Scientist: The target is the Ig-like domain of the rat immunoglobulin mu Fc receptor.

Target sequence: RLEVELGGSVFIECPLPQTHVRMYLCRQMTNPAICATVVSNIFVKKEYKRRVTLKPSLNKKLFLVEMTQLTKDDEGIYACGVGTNTDLGKTQKVTLNV

Starting nanobody, numbered sequentially: QVQLAESGGGLVQAGGSLRLSCAASGRTSSILYMGWFRQAPGKERDFVAGIYIKQGLIYYADSVKGRFTITRDNYKNTLYLQMDSLKPEDTAVYYCKGMYVDEDTDEELDVWGQGTLVTVSS

The two are predicted to dock like this:
């Protein structure tokens, strides 16, 4: 669980196994079966452009997602991992309160 | 939307070669990534090789490095997998995967082909 001040920033640490395919952070929608991609190593959703970045650290076997300029609209449940948003790799869930 | 069709699979003796093709159709300019995966009987689908289109970055699984080569024909929107020095453990259904952007919904989506069987006999 992460708590952040309005306008603040957060770093989300996500596991990155040795085999690299696709790294992502997605946001759980009203339908909890749907996790819409916020950012991946090749894509940034337009509403998060310029304030969300994804940076791998293979030496530490993790990747970091930084979210800045946070607002109440950013509150929610996020998941990150490798592969598809519902893939076999373990996803890490993060609850963000602003 | 994007569609993928694989071809080129077959039966080959160990040490032989095959070339797989993956033809993309539809809104092909929105494709961000194309790659090959394979699934042996009773196993999970494993990464083989892939290319990140805009960056031009190509990756190979360790098990195929030096034996398999990816190339892409931009005019035909076709990804090729040249498989040399084939081994019985390369026997699998080979799938093409694409990742693309749906510009109308601003979503990153993936798509799979139907697969093509490669059998390597000893």
């Amino acid at each position: 669980r992460l708590e952040v001040e309005l306008g603040g920033s957060v770093f989300i640490e996500c596991p990155l196994p040795q085999t690299h395919v696709r790294m992502y952070l997605c946001r759980q929608m009203t339908n909890p079966a749907i996790c819409a991609t916020v950012v991946s190593n090749i894509f940034v959703k337009k509403e998060y452009k310029r304030r969300v970045t994804l940076k791998p650290s293979l030496n530490k076997k993790l990747f970091l997602v930084e979210m800045t300029q946070l607002t109440k609209d950013d509150e929610g449940i996020y998941a990150c991992g490798v592969g598809t948003n519902t893939d076999l790799g373990k996803t890490q869930k993060v609850t963000l309160n602003v | 939307q994007v569609q993928l069709a694989e071809s080129g699979g077959g039966l080959v003796q160990a040490g032989g070669s095959l070339r797989l093709s993956c033809a993309a159709s539809g809104r092909t300019s929105s494709i961000l990534y194309m790659g090959w995966f394979r699934q042996a009987p009773g196993k999970e689908r494993d990464f083989v090789a892939g290319i990140y289109i805009k960056q031009g970055l190509i990756y190979y699984a360790d098990s195929v490095k030096g034996r398999f080569t990816i190339t892409r024909d931009n005019y035909k929107n076709t990804l090729y997998l040249q498989m040399d020095s084939l081994k019985p453990e390369d026997t699998a259904v080979y799938y093409c995967k694409g990742m693309y952007v749906d510009e109308d919904t601003d979503e990153e989506l993936d798509v799979w082909g139907q697969g093509t069987l490669v059998t390597v006999s000893s």

Colleague: All complexes and binding outcomes here are computed, not measured.

Scientist: Binder Leu32 touches target Ile42, Tyr33 grazes it, and Glu108 engages target Arg22, Ser40 and Phe43. Is p.Leu32Ile + p.Tyr33Leu + p.Glu108Val enhancing, neutral or detrimental for affinity?

Colleague: Predicted to be strongly detrimental. No reliable complex emerges, perhaps because valine cannot replace glutamate's salt bridge to Arg22 or hydrogen bond to Ser40.

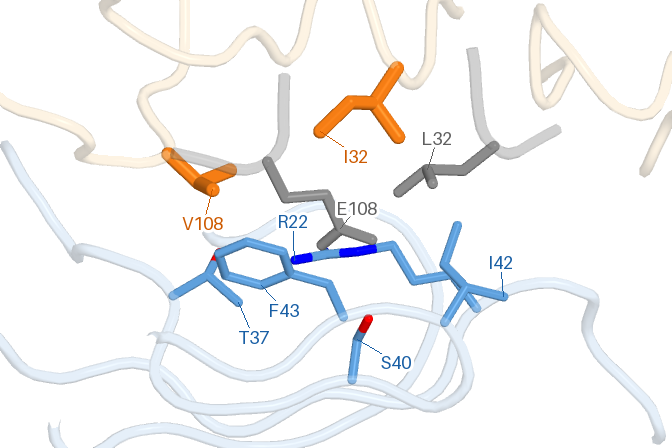
Binder p.Glu108Val + p.Leu32Ile, old side chains gray and new orange, beside target Arg22, Ser40 and Ile42 in blue. These views use one predicted model apiece and draw its polar contacts as dashes; the description keeps to bonds found in a majority of the models.

Scientist: Binder Tyr52 hydrogen-bonds to target Val21's backbone, and Lys97 skims target Thr84. How does p.Tyr52Phe + p.Lys97Arg + p.Glu108Arg affect the bound state?

Colleague: The modelled state is greatly destabilised, with no dependable arrangement. Binder Arg108 may repel target Arg22.

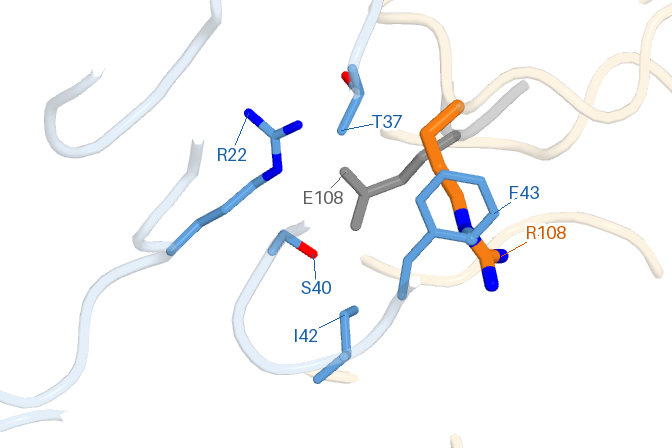
Binder p.Glu108Arg beside target Arg22 and Ser40.

Scientist: Unlike Leu32, binder Tyr59 and Asp104 lack steady contacts. Does p.Leu32Gly + p.Tyr59Arg + p.Asp104Glu bind more tightly than the starting design?

Colleague: Yes, far more tightly in prediction, becoming the best design so far. Binder Arg59 hydrogen-bonds to the backbones of target Gln18 and His20. The nanobody shifts, its Tyr52 meeting target Met23 and Asn41, and its Gln55 bonding to Asn41's backbone. Glycine's smallness may permit this, though no mutation is isolated.

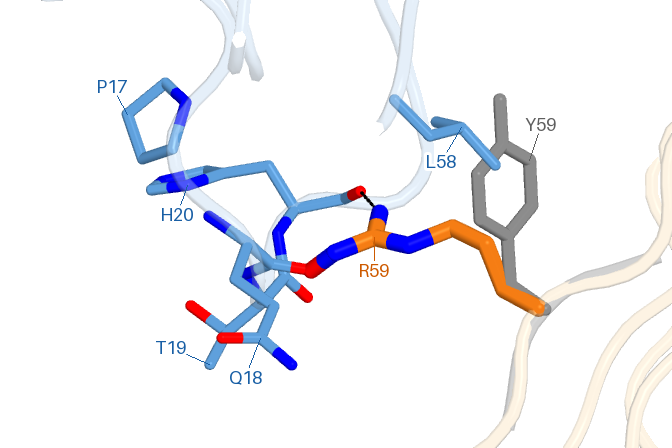
Binder p.Tyr59Arg near target Gln18 and His20, with the old binder overlaid on the new pose.

Scientist: Binder Leu57 rests against target Pro56, while Val101 and Glu108 touch target Ile42 and Phe43. Is p.Leu57Ile + p.Val101Ala + p.Glu108Pro a downgrade?

Colleague: Yes, a large predicted downgrade, without a credible placement. Proline removes the charge facing target Arg22 and may distort the CDR3 loop.

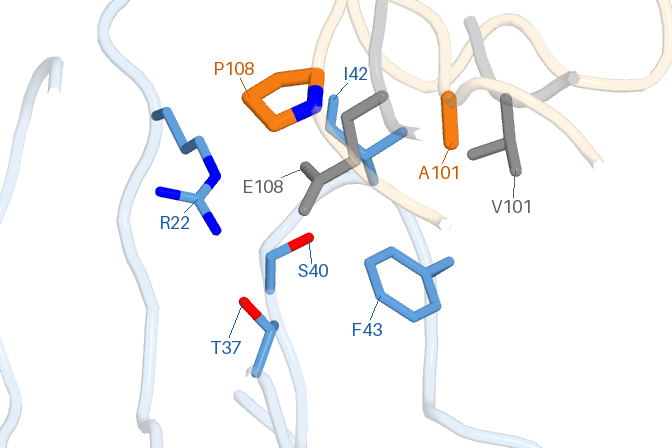
Binder p.Glu108Pro + p.Val101Ala beside target Arg22, Ile42 and Phe43.

Scientist: Binder Gly32 and Lys54 graze target Asn41 and Ile42, and Arg59 has its backbone bonds. How would you classify p.Gly32Tyr + p.Lys54Asp + p.Arg59Val?

Colleague: Very detrimental to predicted affinity. The geometry is uncertain, but tyrosine might crowd the space glycine leaves.

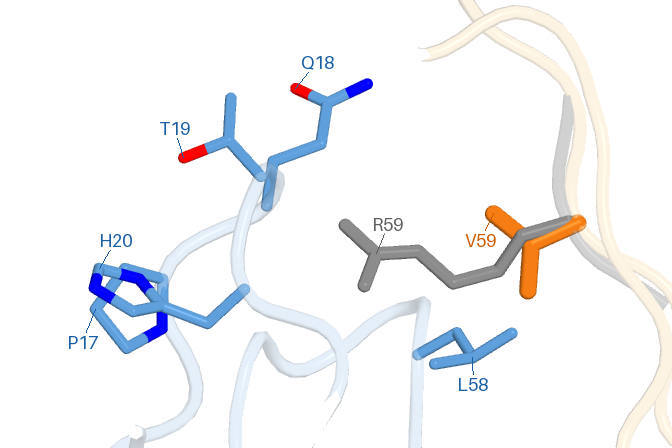
Binder p.Arg59Val, overlaid on the earlier pose, near target Gln18 and His20.

Scientist: What does p.Ile53Leu + p.Arg59Tyr + p.Val101Ala do to the bound state? Of these binder residues, only Ile53 lacks a steady partner.

Colleague: It is predicted to be stabilised, and this becomes the best design so far. The restored binder Tyr59 touches target Thr19, Ala101 keeps target Phe43, and Leu53 has no steady contact. Arginine's bonds appear dispensable, but the contacts don't explain the gain.

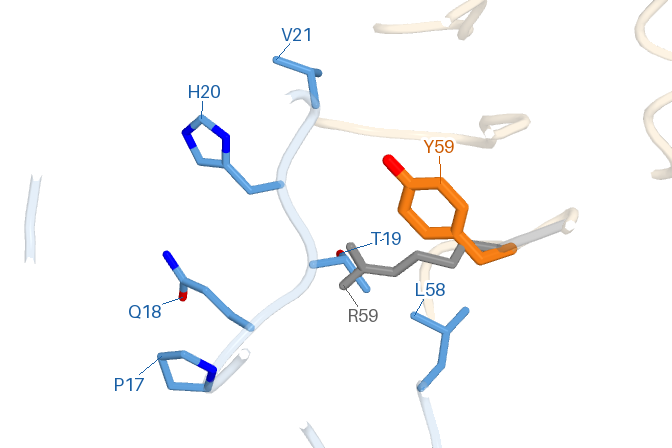
Binder p.Arg59Tyr beside target Gln18, Thr19 and His20.

Scientist: Binder Leu57 touches target Pro56, Met99 covers target Val21, Arg22 and Ile42, and Thr105 has no regular partner. Does p.Leu57Ile + p.Met99Leu + p.Thr105Ile bind more tightly?

Colleague: No, much less tightly, by prediction. Binder Ile57 loses Pro56, Leu99 loses Val21, and Gln55 releases target Asn41. The differently branched side chains may fit poorly despite remaining hydrophobic.

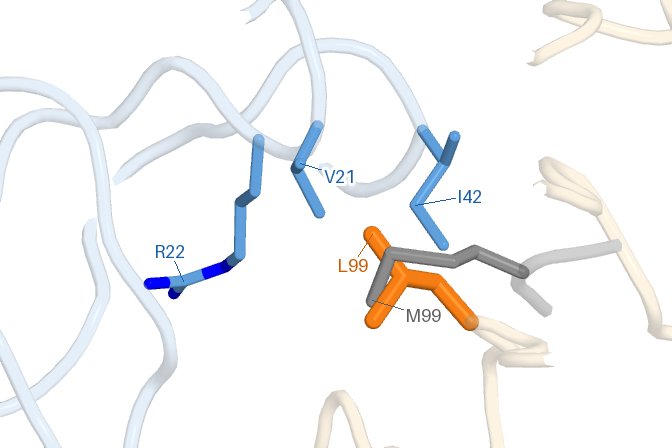
Binder p.Met99Leu beside target Val21, Arg22 and Ile42.

Scientist: Binder Gly32 and Tyr100 brush target Ile42, and Glu108 pairs with target Arg22. Should p.Gly32Arg + p.Tyr100Lys + p.Glu108Asp count as a downgrade?

Colleague: Yes, a severe one is predicted, with no settled pose. Aspartate keeps the charge, so the new bulk at 32 or the added positive charges may contribute.

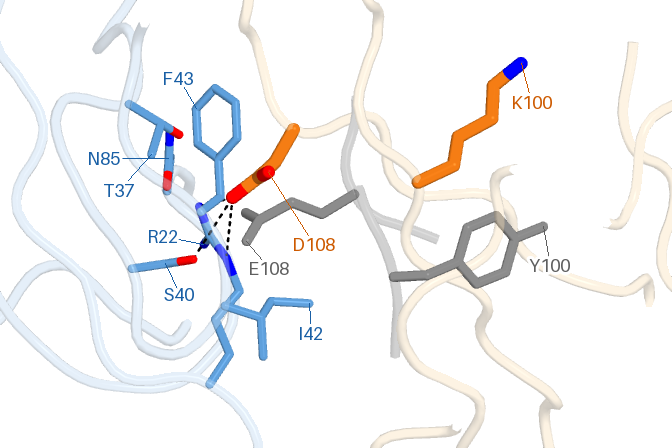
Binder p.Glu108Asp + p.Tyr100Lys near target Arg22 and Ile42.

Scientist: Binder Ser30, like Tyr100, only skims target Ile42, and Glu104 has no lasting contact. How do you classify p.Ser30Pro + p.Tyr100Phe + p.Glu104Gln?

Colleague: Strongly detrimental to computed affinity. Binder Phe100 still skims Ile42, but Tyr52 trades target His20 for other hydrogen-bond partners, and Gln55 loses its bond to target Asn41. Proline might reshape CDR1 and indirectly disturb CDR2.

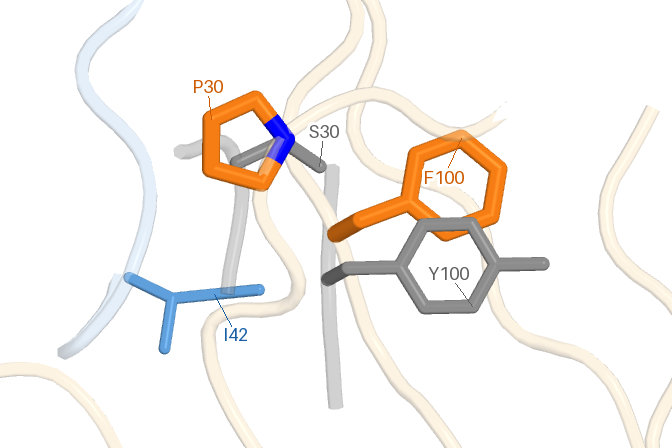
Binder p.Tyr100Phe + p.Ser30Pro near target Ile42.

Scientist: Binder Tyr52 bonds to target His20's backbone and lies against target Met23, Asn41 and Leu58. Binder Tyr59 touches target Thr19, and Asp106 target Phe43. How does the complex fare with p.Tyr52Phe + p.Tyr59Phe + p.Asp106Glu?

Colleague: It is predicted to be greatly destabilised. Both rings still make contact, and binder Glu106 reaches target Lys45 and Lys46. However, binder Phe52 lacks the hydroxyl for that backbone bond, a plausible cost.

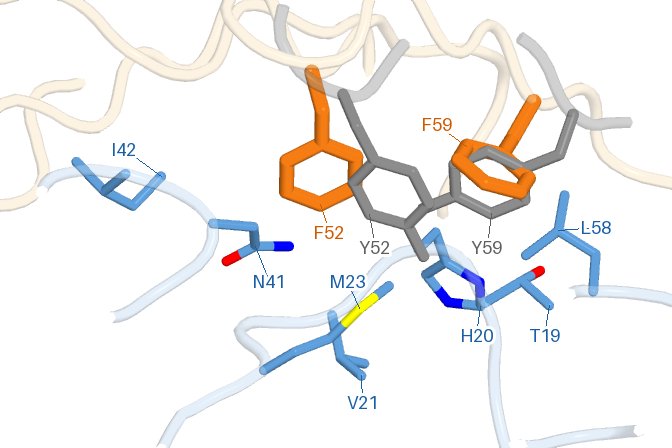
Binder p.Tyr52Phe + p.Tyr59Phe beside target Thr19, His20 and Met23.

Scientist: Binder Glu103, unlike Tyr52 and Glu108, holds nothing steadily. Is binding tighter with p.Tyr52Phe + p.Glu103Gln + p.Glu108Asp?

Colleague: No, it is expected to be far weaker. Binder Asp108 retains target Arg22 and Ser40, and Gln103's backbone bonds to target Lys46. Yet binder Phe52 and Gln55 lose their positions' hydrogen bonds, again suggesting that the hydroxyl matters.

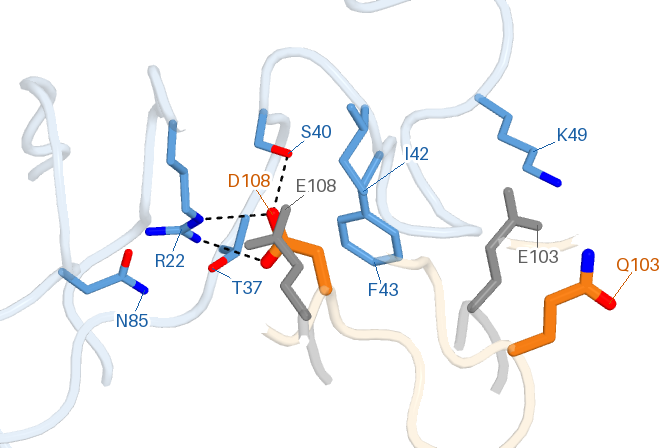
Binder p.Glu108Asp + p.Glu103Gln near target Arg22, Ser40 and Phe43.

Scientist: Binder Tyr33 leans on target Val21, Lys97 grazes it, and Asp106 meets target Phe43. Is p.Tyr33Arg + p.Lys97Gly + p.Asp106Glu a step down?

Colleague: Yes, a big predicted drop, leaving no trustworthy complex. Arginine may suit hydrophobic Val21 poorly, and glycine may loosen the base of CDR3.

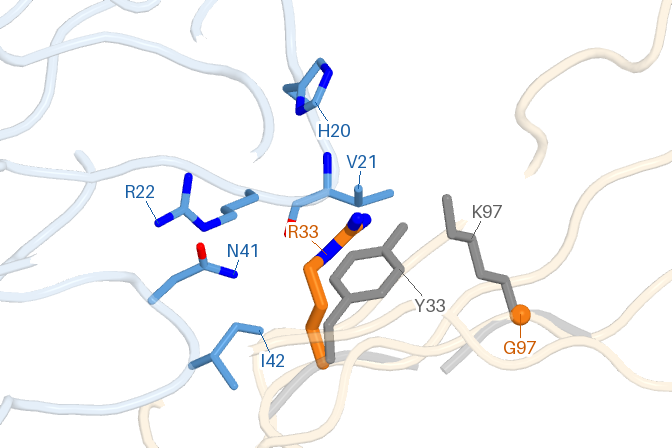
Binder p.Tyr33Arg + p.Lys97Gly, overlaid on the earlier pose, near target Val21.

Scientist: Binder Tyr52 holds target His20, Tyr59 meets target Thr19, and Glu104 remains unpartnered. Does p.Tyr52Phe + p.Tyr59Trp + p.Glu104Met enhance, preserve or harm affinity?

Colleague: It harms predicted affinity greatly. Binder Trp59 touches Thr19 and His20, but the nanobody shifts and its Gln55 leaves target Asn41 and Pro56. Without the hydroxyl at 52, CDR2 may lose its alignment.

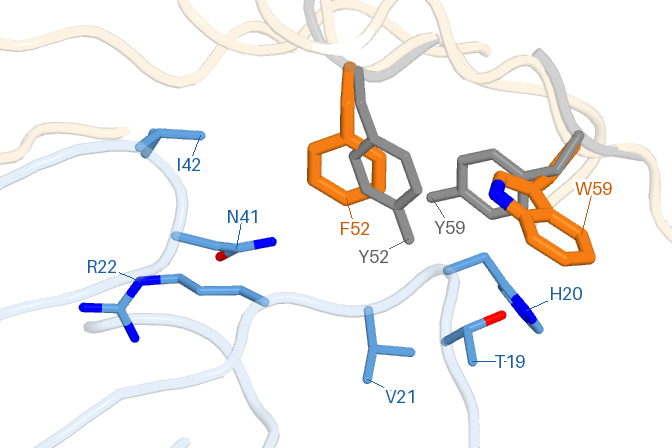
Binder p.Tyr52Phe + p.Tyr59Trp near target Thr19 and His20, with the old binder overlaid on the new pose.

Scientist: How would you characterise the bound state with p.Tyr100Gly + p.Glu104Trp + p.Asp106Pro? Binder Tyr100 brushes target Ile42, and Asp106 touches target Phe43.

Colleague: Heavily destabilised in the modelling, with no clear placement. Glycine adds flexibility and proline restricts the backbone, so CDR3 may change shape.

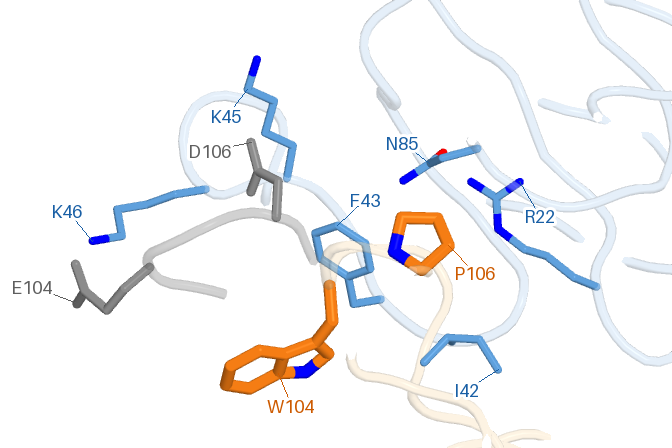
Binder p.Glu104Trp + p.Asp106Pro, overlaid on the earlier pose, near target Phe43 and Lys45.

Scientist: Does p.Tyr33Met + p.Tyr100Asp + p.Glu104Asp, replacing the binder rings beside target Val21 and Ile42, tighten binding?

Colleague: No, predicted binding is much weaker, and the pose is unresolved. Those rings may support the loops more than their modest contacts suggest.

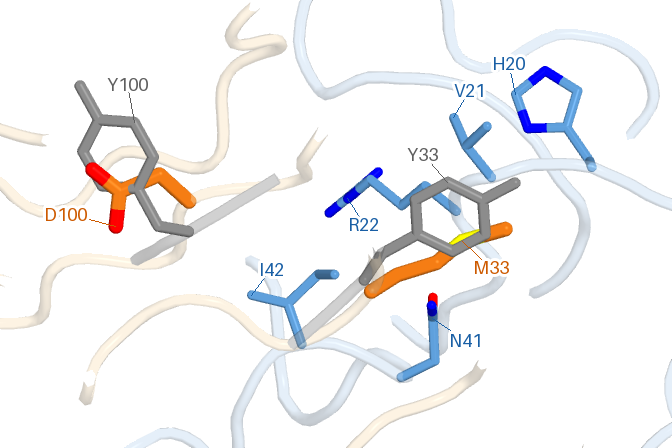
Binder p.Tyr33Met + p.Tyr100Asp, overlaid on the earlier pose, near target Val21 and Ile42.

Scientist: Is p.Gly32Thr + p.Tyr52Leu + p.Asp106Glu a downgrade? The old residues sit by target Ile42, His20 and Phe43, respectively.

Colleague: Yes, a major computed downgrade, with no convincing complex. Leucine offers neither tyrosine's ring nor its hydroxyl, which probably contributes.

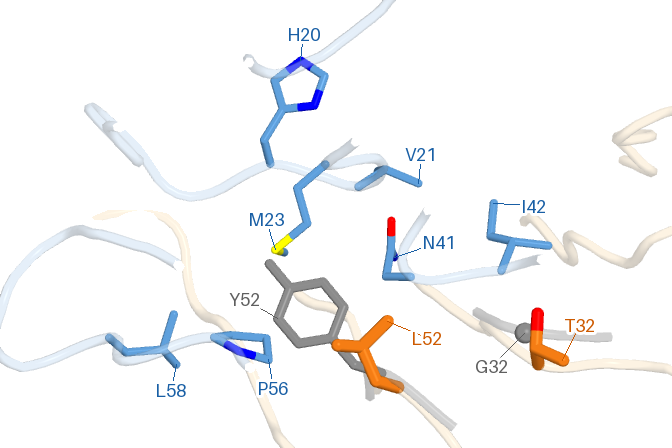
Binder p.Tyr52Leu + p.Gly32Thr near target His20, Met23 and Asn41.

Scientist: Binder Ser30 and Lys54 graze target Ile42, while Gln55 bonds to target Asn41 and touches target Pro56. How would you classify p.Ser30Met + p.Lys54Trp + p.Gln55Leu?

Colleague: Detrimental to predicted affinity. Binder Trp54 covers target Asn41, Ile42 and Phe43, and Leu55 keeps Pro56, but the added packing apparently fails to repay the lost hydrogen bond.

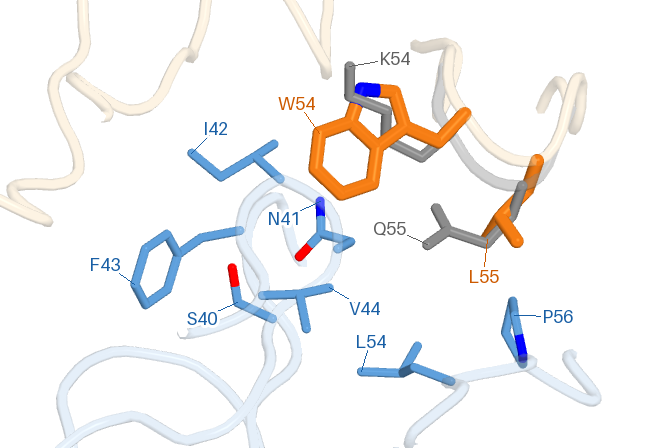
Binder p.Lys54Trp + p.Gln55Leu beside target Asn41, Phe43 and Pro56.

Scientist: What happens to the bound state with p.Tyr52Arg + p.Lys54His + p.Asp106Ser, replacing residues beside target His20, Asn41 and Phe43?

Colleague: It is predicted to be sharply destabilised, with no reliable orientation. Flexible, charged arginine may fit poorly where tyrosine meets target Met23 and Leu58.

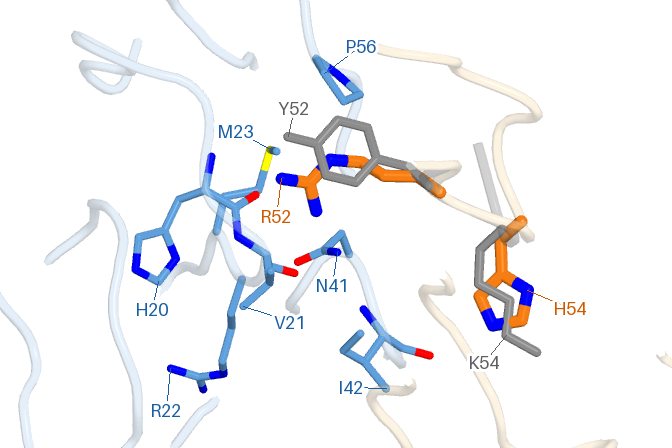
Binder p.Tyr52Arg + p.Lys54His, overlaid on the earlier pose, near target His20, Met23 and Asn41.

Scientist: Which design is best overall?

Colleague: The mutant carrying p.Leu32Gly + p.Ile53Leu + p.Val101Ala + p.Asp104Glu. It is predicted to bind far better than the start, with moderate confidence in its interface.

Final sequence: QVQLAESGGGLVQAGGSLRLSCAASGRTSSIGYMGWFRQAPGKERDFVAGIYLKQGLIYYADSVKGRFTITRDNYKNTLYLQMDSLKPEDTAVYYCKGMYADEETDEELDVWGQGTLVTVSS

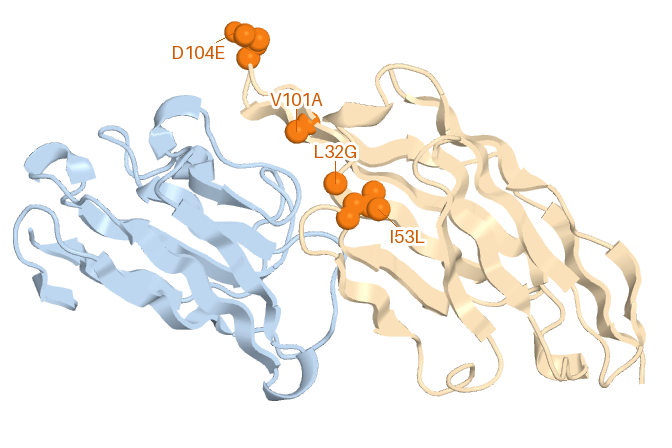
The final complex, target pale blue and binder pale orange, with side chains that differ from the start as orange spheres.

Scientist: What does this target want from a binder?

Colleague: The predictions favor hydrogen bonds from CDR2 to the target's backbone: binder Tyr52 to His20, and binder Gln55 to Asn41. They also favor an acid at binder position 108, glutamate here, facing target Arg22 and Ser40.

Around these they favor close packing: binder Tyr33 and Met99 on target Val21, Leu57 on target Pro56, Tyr59 on target Thr19, and Ala101 and Asp106 on target Phe43. Glycine at 32 may make room for this arrangement.

They disfavor removing the binder's hydroxyl at 52 or charge at 108, enlarging Gly32, replacing Tyr100, and adding loop prolines. Because the mutations come in groups, each preference remains an inference.